Scientist: A methionine tucked against the binder's lysine and phenylalanine side chains marks this site on a C-type cytochrome from Aestuariicella hydrocarbonica.

The target sequence is: MWISVLFTVAAVVSHAGEPSAAAVVFQSQCSSCHGADARGAEIGPSLAGQQADYLSRQLQHFQSGLRGRDPRDAQGAMMAATAQSVVASLSDAQLQALMAYLSELSPSSSAVATDGDLRRGANYYNASCGGCHGAQAQGNPLMHAPRLAGLSGAYLQRQFQHFAQGVRGTHKEDRLGRQMKMMATSLPDAKTLADVIAFITAQP

The starting minibinder, 80 residues long, is: SREEDFRENLEIGSKNVKKFIEFMGEDYEKNLRIADEIERLLRERDVEELKKILKFLKSKKDPPEVLMKNFLEAQLKYLE

Modelled complex:
């Protein structure tokens, strides 16, 4: 005669120290590309401390095809596919909570780009970028201009070039992107862009 | 040098402010006149008149006026 011994493992659920529901969503759906702390990785940029409205708008643009559909934007295409999955799996309230969670994280610092002239970069940044993005590249919600400090030099260069080339910021419904595309022609050459990026990446 | 930085920022920044004003389109003639006045007063280093313009701009919320305010604030640091 058989006797089945059932091992019941009582799960001790501790509510003390549990991550928020938004943190759990981030870890499960975002962290593999954006890093466990949302401070960026090779594939995905830093999201920590970014404006919630900017994050929501970009997720929506990726999901709807306003961003990430140009074949010259391979990383954007990956994020567009992810955005469709994330939007399909989360309620509006969960998405809002996710964006608020990310916006409340401490901003990252990036590795200082070593191929730029910081003094020249600061000068061109102040003349071309700082009026909208803030003197320390911290962003300006009043201008709807995102934080740039904490983004990698490679991501900054790629996004600036995408705006300048019309890979990003061309859609009729993306007025803020069209503003940035127009401003992407304000730097005279690649050396000046490198110097500006060195300045941005030196910001806390 | 600080003097070279001021002159470069003035030249480049004034062009960028005007380019943005033209892109936005609304009230662009009024805003261009304000931007031209700021540029002229910066070249003359007329800090008292520049501060009056800054006071006028500080309550404004439209993007061209906010950009002009932020540009003027940044340039006034060179005139210290």
């Amino acid at each position: 005669m058989w006797i089945s011994v059932l091992f019941t493992v009582a799960a001790v659920v501790s509510h003390a120290g549990e991550p928020s529901a938004a943190a759990v969503v981030f870890q499960s759906q975002c962290s593999s590309c954006h890093g466990a702390d949302a401070r960026g990785a090779e594939i995905g940029p830093s999201l920590a401390g970014q404006q919630a409205d900017y994050l929501s708008r970009q997720l929506q643009h990726f999901q709807s095809g306003l961003r990430g559909r140009d074949p010259r934007d391979a990383q954007g295409a990956m994020m567009a596919a992810t955005a469709q999955s994330v939007v399909a799996s989360l309620s509006d309230a969960q998405l809002q909570a996710l964006m608020a969670y990310l916006s409340e994280l401490s901003p990252s610092s990036s590795a200082v780009a070593t191929d730029g002239d910081l003094r020249r970069g600061a000068n061109y940044y102040n003349a071309s970028c700082g009026g909208c993005h803030g003197a320390q590249a911290q962003g300006n919600p009043l201008m709807h201009a995102p934080r740039l400090a904490g983004l990698s030099g490679a991501y900054l260069q790629r996004q600036f070039q995408h705006f300048a080339q019309g890979v990003r910021g061309t859609h009729k419904e993306d007025r803020l992107g069209r503003q940035m595309k127009m401003m992407a022609t304000s730097l005279p050459d690649a050396k000046t862009l490198a110097d500006v990026i060195a300045f941005i990446t030196a910001q806390p | 040098s600080r003097e070279e930085d001021f002159r470069e920022n003035l030249e480049i920044g004034s062009k960028n402010v005007k380019k943005f004003i033209e892109f936005m389109g609304e009230d662009y003639e009024k805003n261009l006149r304000i931007a031209d006045e700021i540029e002229r007063l910066l070249r003359e280093r007329d800090v008292e008149e520049l501060k009056k313009i800054l006071k006028f701009l500080k309550s404004k919320k439209d993007p061209p006026e906010v950009l002009m305010k932020n540009f003027l604030e940044a340039q006034l640091k060179y005139l210290e």

How do they meet?

Colleague: That methionine is the target's Met182. The binder's first helix runs from target Arg119, past Ala127, to Met182, while its fourth helix covers target Gly131 and Met143. Every residue we discuss with a number above 80 belongs to the target, and all edits are in the binder. The structures and effects on binding all come from computational prediction, with nothing measured at the bench.

Scientist: What does Asn9 to Ser do in the first helix?

Colleague: The predicted effect is neutral, so the starting design remains the incumbent, our best so far. Asn9 hydrogen bonds to target Asn123 and the Ala127 backbone, whereas the shorter serine simply rests against Asn123 and Tyr124. New contacts elsewhere, including a salt bridge from binder Asp5 to target Arg120, may offset the loss.

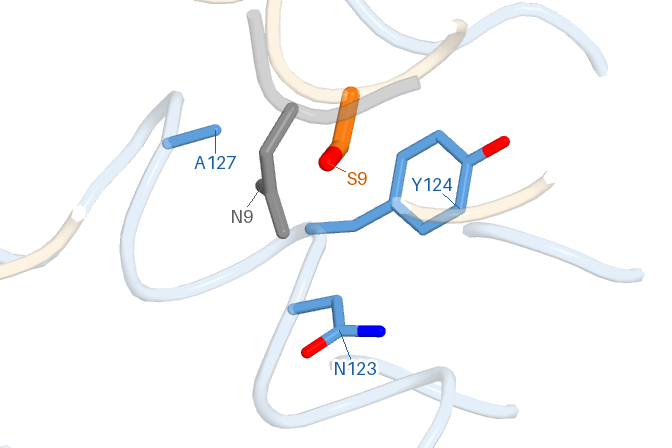
Asn9 to Ser near target Asn123, Tyr124 and Ala127, with the old binder overlaid on the new pose, the old side chain gray, the new one orange and target residues blue. Throughout, dashed lines are the polar contacts of just the one model drawn; the text goes by what most predictions agree on, which may be fewer bonds.

Scientist: And Gly13 to Ala together with Pro63 to Glu?

Colleague: The predicted effect is positive, and this mutant becomes the incumbent. In the first helix, alanine's methyl group meets target Ala127, which glycine only grazes. In the fourth, Glu63 keeps proline's contact with target Met143 and adds a salt bridge to Arg175. Either edit could help, and this mutant cannot separate them.

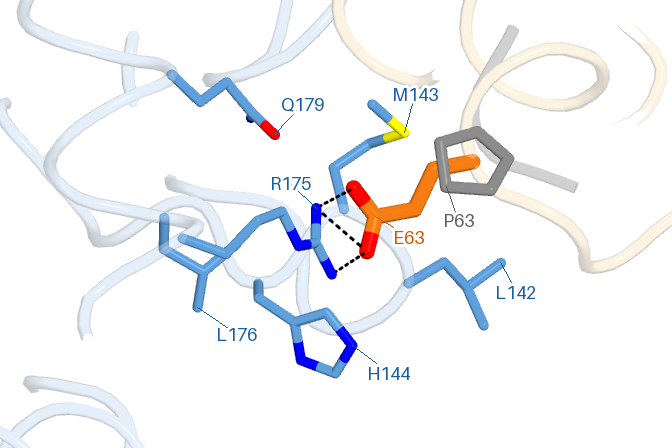
Pro63 to Glu, with target residues including Met143, His144 and Arg175.

Scientist: What about Ala74 to Leu, in the fourth helix?

Colleague: It has a positive predicted effect and is carried forward. Alanine has no lasting contact with the target, but leucine reaches Gly130 and Ala135. The longer nonpolar side chain probably covers surface that was left open.

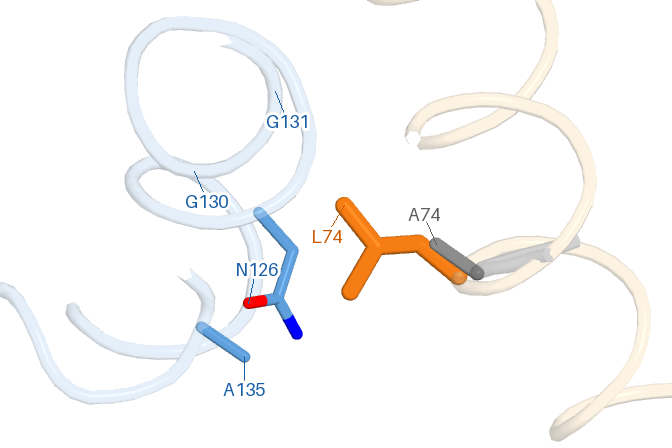
Ala74 to Leu beside target Asn126, Gly130, Gly131 and Ala135.

Scientist: Suppose we take Glu63 back to Pro.

Colleague: Then the predicted effect is strongly negative, and Glu63 stays. Proline still touches target Met143, but the salt bridge to Arg175 disappears. This reversal isolates position 63 and suggests that the charge pair is valuable.

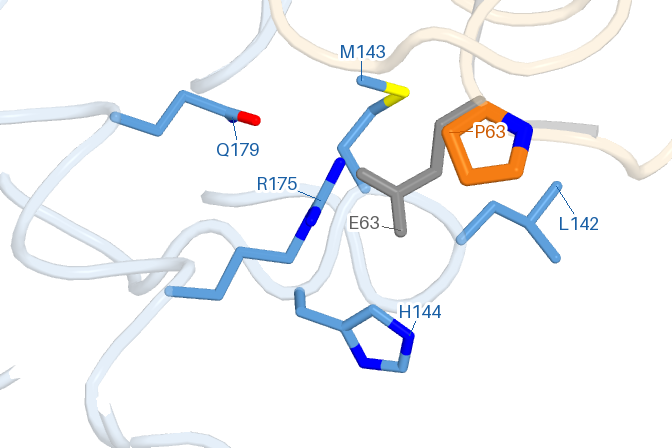
Glu63 to Pro, with target residues including Leu142, Met143 and Arg175.

Scientist: How does Asn70 to Ser fare in the same helix?

Colleague: Its predicted effect is neutral, and the incumbent keeps asparagine. Both residues lie against target Gly131 and hydrogen bond to its backbone, so the hydroxyl seems able to stand in for the amide. Binder Val66 gains contact with target Leu142, and Leu67 with Met143, without evident benefit.

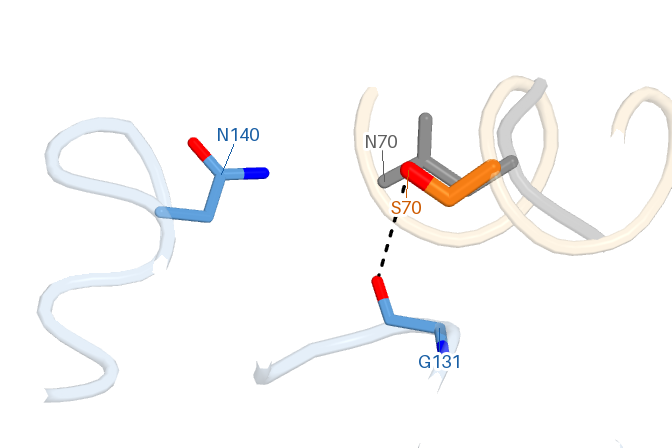
Asn70 to Ser near target Gly131 and Asn140.

Scientist: What happens with Met24 to Ile plus Gln75 to Phe?

Colleague: The pair has a strongly negative predicted effect and is dropped. Isoleucine touches target Arg175 as methionine does, and position 75 has no steady target partner either way. Elsewhere, binder Leu74 loses target Gly130, and binder Asn9 and Tyr78 lose hydrogen bonds to Asn123. The fit may shift, but neither edit can be blamed alone.

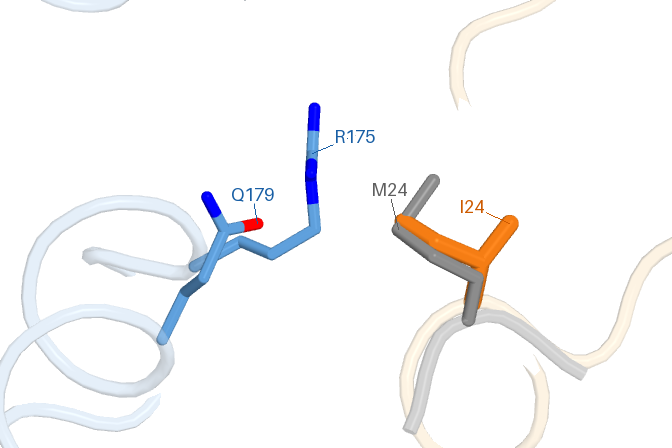
Met24 to Ile beside target Arg175 and Gln179.

Scientist: And Ala13 to Trp?

Colleague: The predicted effect is sharply negative, so alanine remains. Despite its size, tryptophan only brushes target Ala127, where alanine sits snugly, and binder Asn9 loses its hydrogen bond to the Asn123 backbone. The ring probably has too little room between the helix and the target.

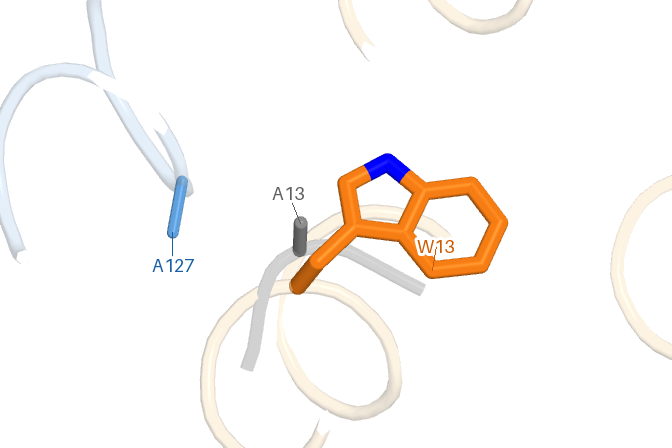
Ala13 to Trp opposite target Ala127.

Scientist: What of Asn16 to Asp with Phe20 to Asp, further along that helix?

Colleague: Together their predicted effect is strongly negative, and neither is kept. Asp16 retains target Ser128 and Met183 but loses the hydrogen bond to the Ala127 backbone, plausibly because it lacks asparagine's donor group. Asp20 hydrogen bonds to Gln179, giving up the ring's packing against Met143 and Gln179. Burying carboxylates among methionines is probably costly, though each edit's share is unknown.

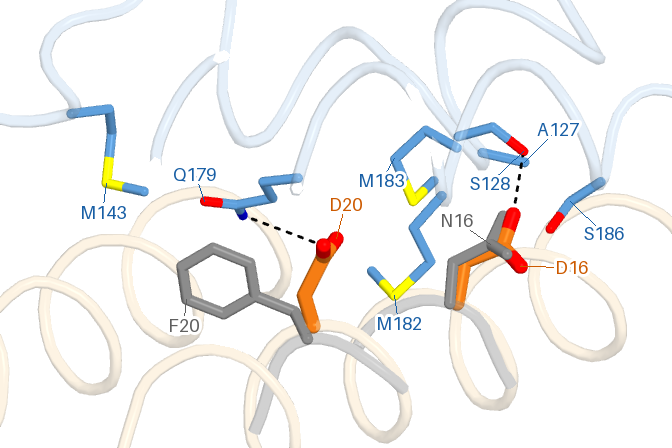
Asn16 to Asp and Phe20 to Asp, with target residues including Ala127, Ser128, Met143, Gln179 and Met183.

Scientist: How about Asp5 to Ser, near the start of the helix?

Colleague: A large negative effect is predicted, and Asp5 stays. Aspartate forms a salt bridge with target Arg119 and leans on Asn123. The mutant cannot be placed reliably on the target, so serine's contacts are unknown, but losing the charge may remove an anchor.

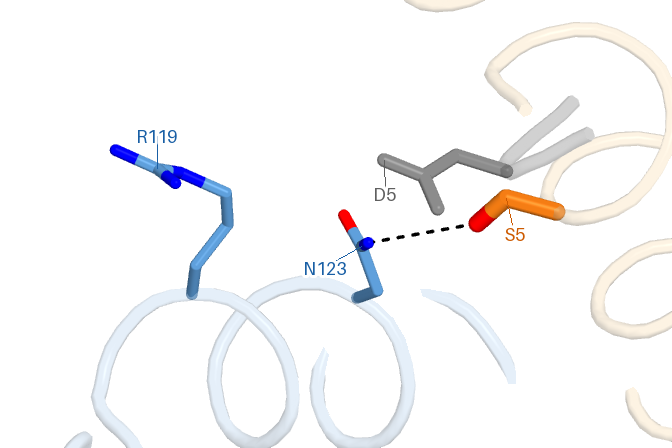
Asp5 to Ser with target Arg119 and Asn123.

Scientist: What does Lys19 to Ile give?

Colleague: A strongly negative predicted effect, leaving the incumbent in place. Both side chains lie against target Met182, so the local contact does not explain it. Nearby, binder Phe20 moves from target Met143 to Met182 and Met183, and binder Met24 loses Arg175, which may reflect a less favorable seating of the first helix.

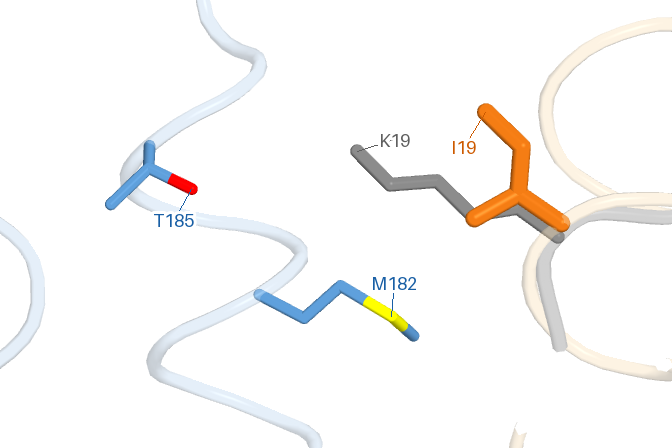
Lys19 to Ile beside target Met182 and Thr185.

Scientist: And Phe23 to Glu, a turn further on?

Colleague: The predicted effect is heavily negative, and phenylalanine is retained. Its ring spans target Arg175, Arg178, Gln179 and Met182, while glutamate keeps only Met182. An acid might seem suited to those arginines, but no salt bridge appears. They seem to serve here as a packing surface for a broad ring.

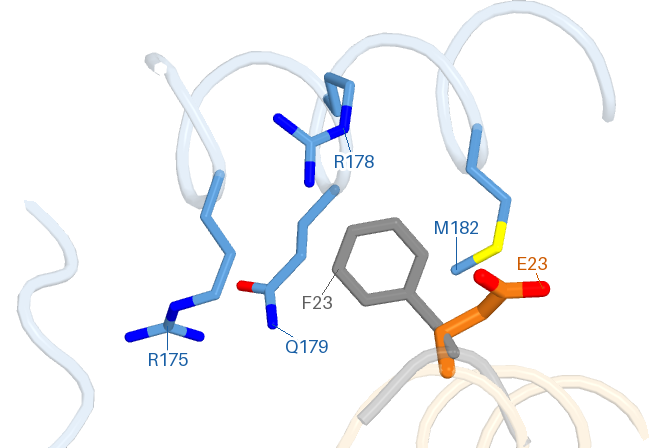
Phe23 to Glu among target Arg175, Arg178, Gln179 and Met182.

Scientist: What is predicted for Ala13 to Phe?

Colleague: A strongly negative effect, so the edit is discarded. Alanine's contact with target Ala127 goes, and phenylalanine finds no stable replacement. Binder Asn9 also loses its bond to the Asn123 backbone, as with tryptophan, which again points to crowding.

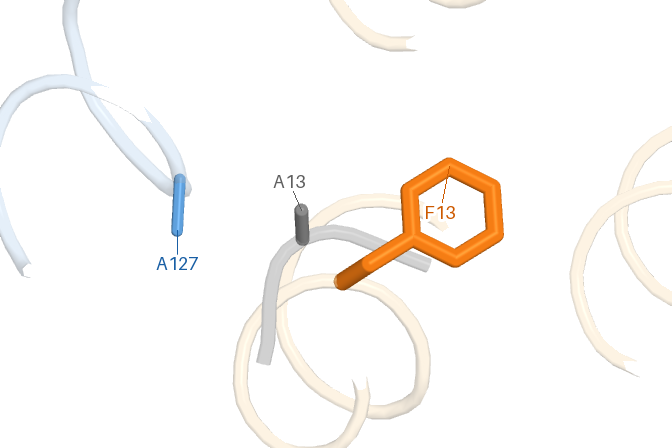
Ala13 to Phe opposite target Ala127.

Scientist: And Ala13 to Leu combined with Asn70 to Ser?

Colleague: This mutant's predicted effect is strongly negative, and the incumbent stands. Leucine still touches target Ala127 and serine preserves the Gly131 hydrogen bond, but binder Asn9 again loses its bond to Asn123. Since Ser70 alone is neutral in this same incumbent, leucine's bulk is the likelier cause.

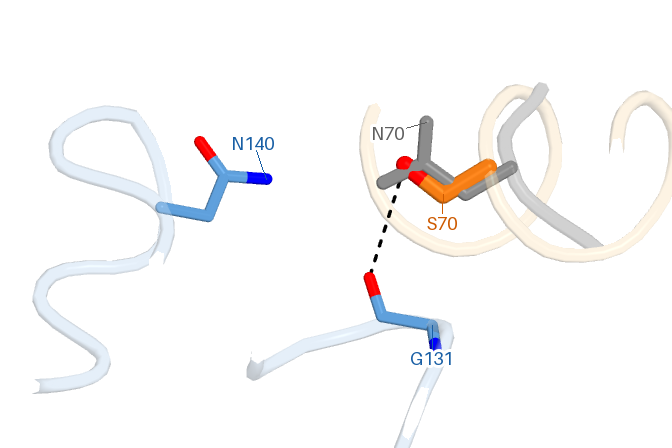
The Asn70 to Ser edit of this pair, near target Gly131 and Asn140.

Scientist: What about Ser1 to Val, in the loop at the binder's tip?

Colleague: The predicted effect is neutral, and serine stays. It only skims target Arg119, and valine makes no consistent contact. Binder Arg2 comes near the like-charged Arg119 with no apparent net cost.

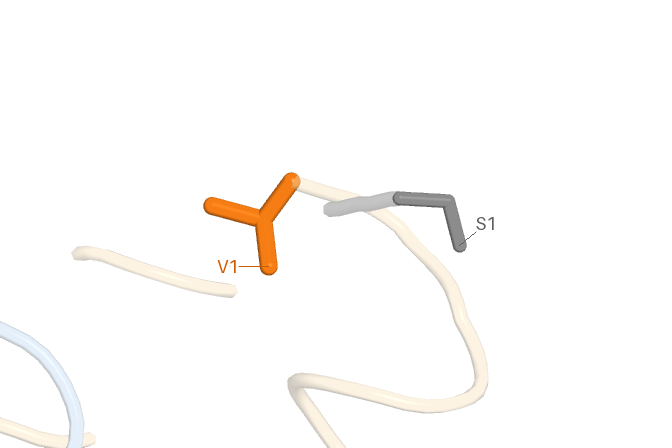
Ser1 to Val, with the old binder overlaid on the new pose and no target residue near enough to draw.

Scientist: How does Asn9 to Ser behave in the present incumbent?

Colleague: Here the predicted effect is positive, and Ser9 is adopted. Serine gives up asparagine's hydrogen bond to the target Asn123 backbone and only lightly touches Asn123 and Ala127, while the backbone of binder Asp5 gains a hydrogen bond to Asn123. A smaller residue may let the helix settle better. The same edit is neutral in the starting design, so its value appears to depend on the surrounding sequence.

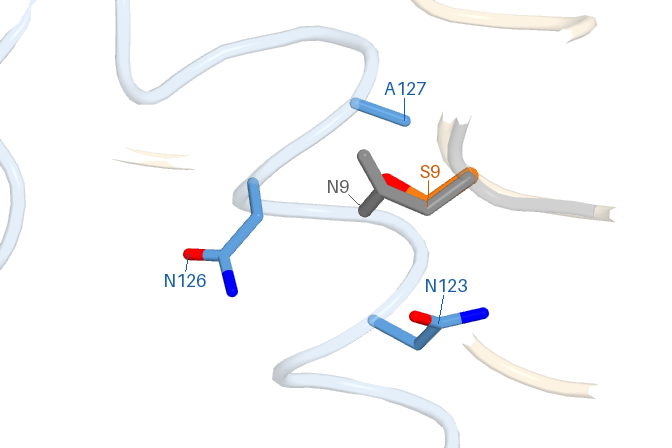
Asn9 to Ser near target Asn123, Asn126 and Ala127.

Scientist: And Asn70 to Ser on top of that?

Colleague: A positive effect is predicted, making this mutant the incumbent. Serine holds the target Gly131 backbone just as asparagine does, and binder Val66 gains target Leu142. That gain also appears in the earlier, neutral mutant, so the contacts do not fully explain the benefit. The only sequence difference from that mutant is Ser9.

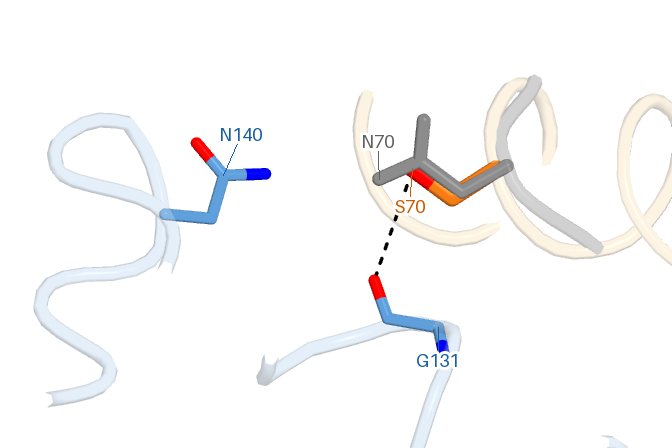
Asn70 to Ser alongside target Gly131 and Asn140.

Scientist: What does Tyr78 to Gln do, near the end of the fourth helix?

Colleague: Its predicted effect is strongly negative, so tyrosine stays. Tyr78 hydrogen bonds to target Asn123 and Asn126, which glutamine hardly reaches, and the bond from binder Asp5 to Asn123 also disappears. Glutamine is polar too, but probably lacks the reach and rigidity that the ring provides.

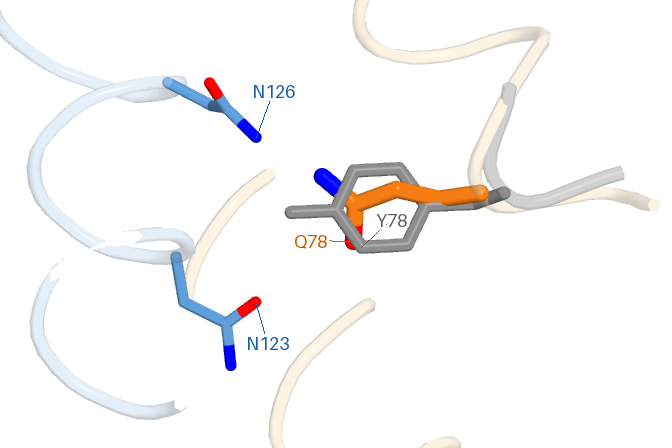
Tyr78 to Gln beside target Asn123 and Asn126.

Scientist: Which design is best overall?

Colleague: The incumbent carrying Asn9 to Ser, Gly13 to Ala, Pro63 to Glu, Asn70 to Ser and Ala74 to Leu. Against the start, the combined predicted effect is strongly positive, and the interface is modelled with confidence.

Its sequence is: SREEDFRESLEIASKNVKKFIEFMGEDYEKNLRIADEIERLLRERDVEELKKILKFLKSKKDEPEVLMKSFLELQLKYLE

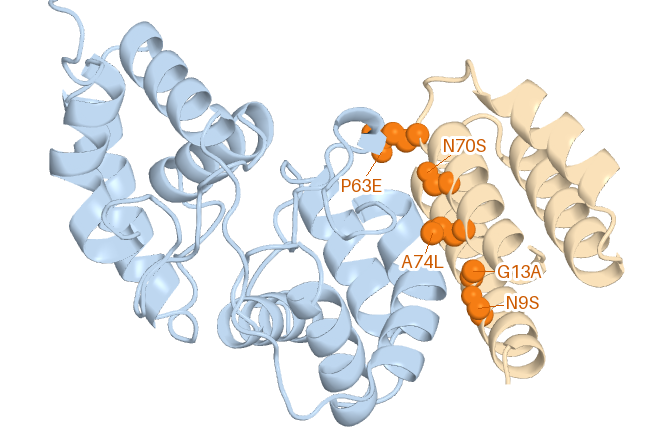
The whole final complex, with the target pale blue, the binder pale orange and side chains that differ from the start as orange spheres.

Scientist: So what does this target want from a binder?

Colleague: The predictions favor acids at binder positions 5 and 63, paired with target Arg119 and Arg175. They favor aromatic rings at 20 and 23 over the methionine-rich surface around target Gln179, and leucine at 74 reaching Gly130 and Ala135. Hydrogen bonds come from binder Asn16 to target Ala127 and Ser128, and from Tyr78 to Asn123 and Asn126, though the evidence for 16 and 20 rests on a joint change. Small residues suit the close approaches: alanine at 13 and, once the other edits are present, serine at 9 and 70.

They argue against bulk at 13, an acid at 23 or acids at both 16 and 20, isoleucine in place of Lys19, and Ile24 combined with Phe75. They also disfavor shortening Tyr78 to glutamine or removing either acid that pairs with a target arginine.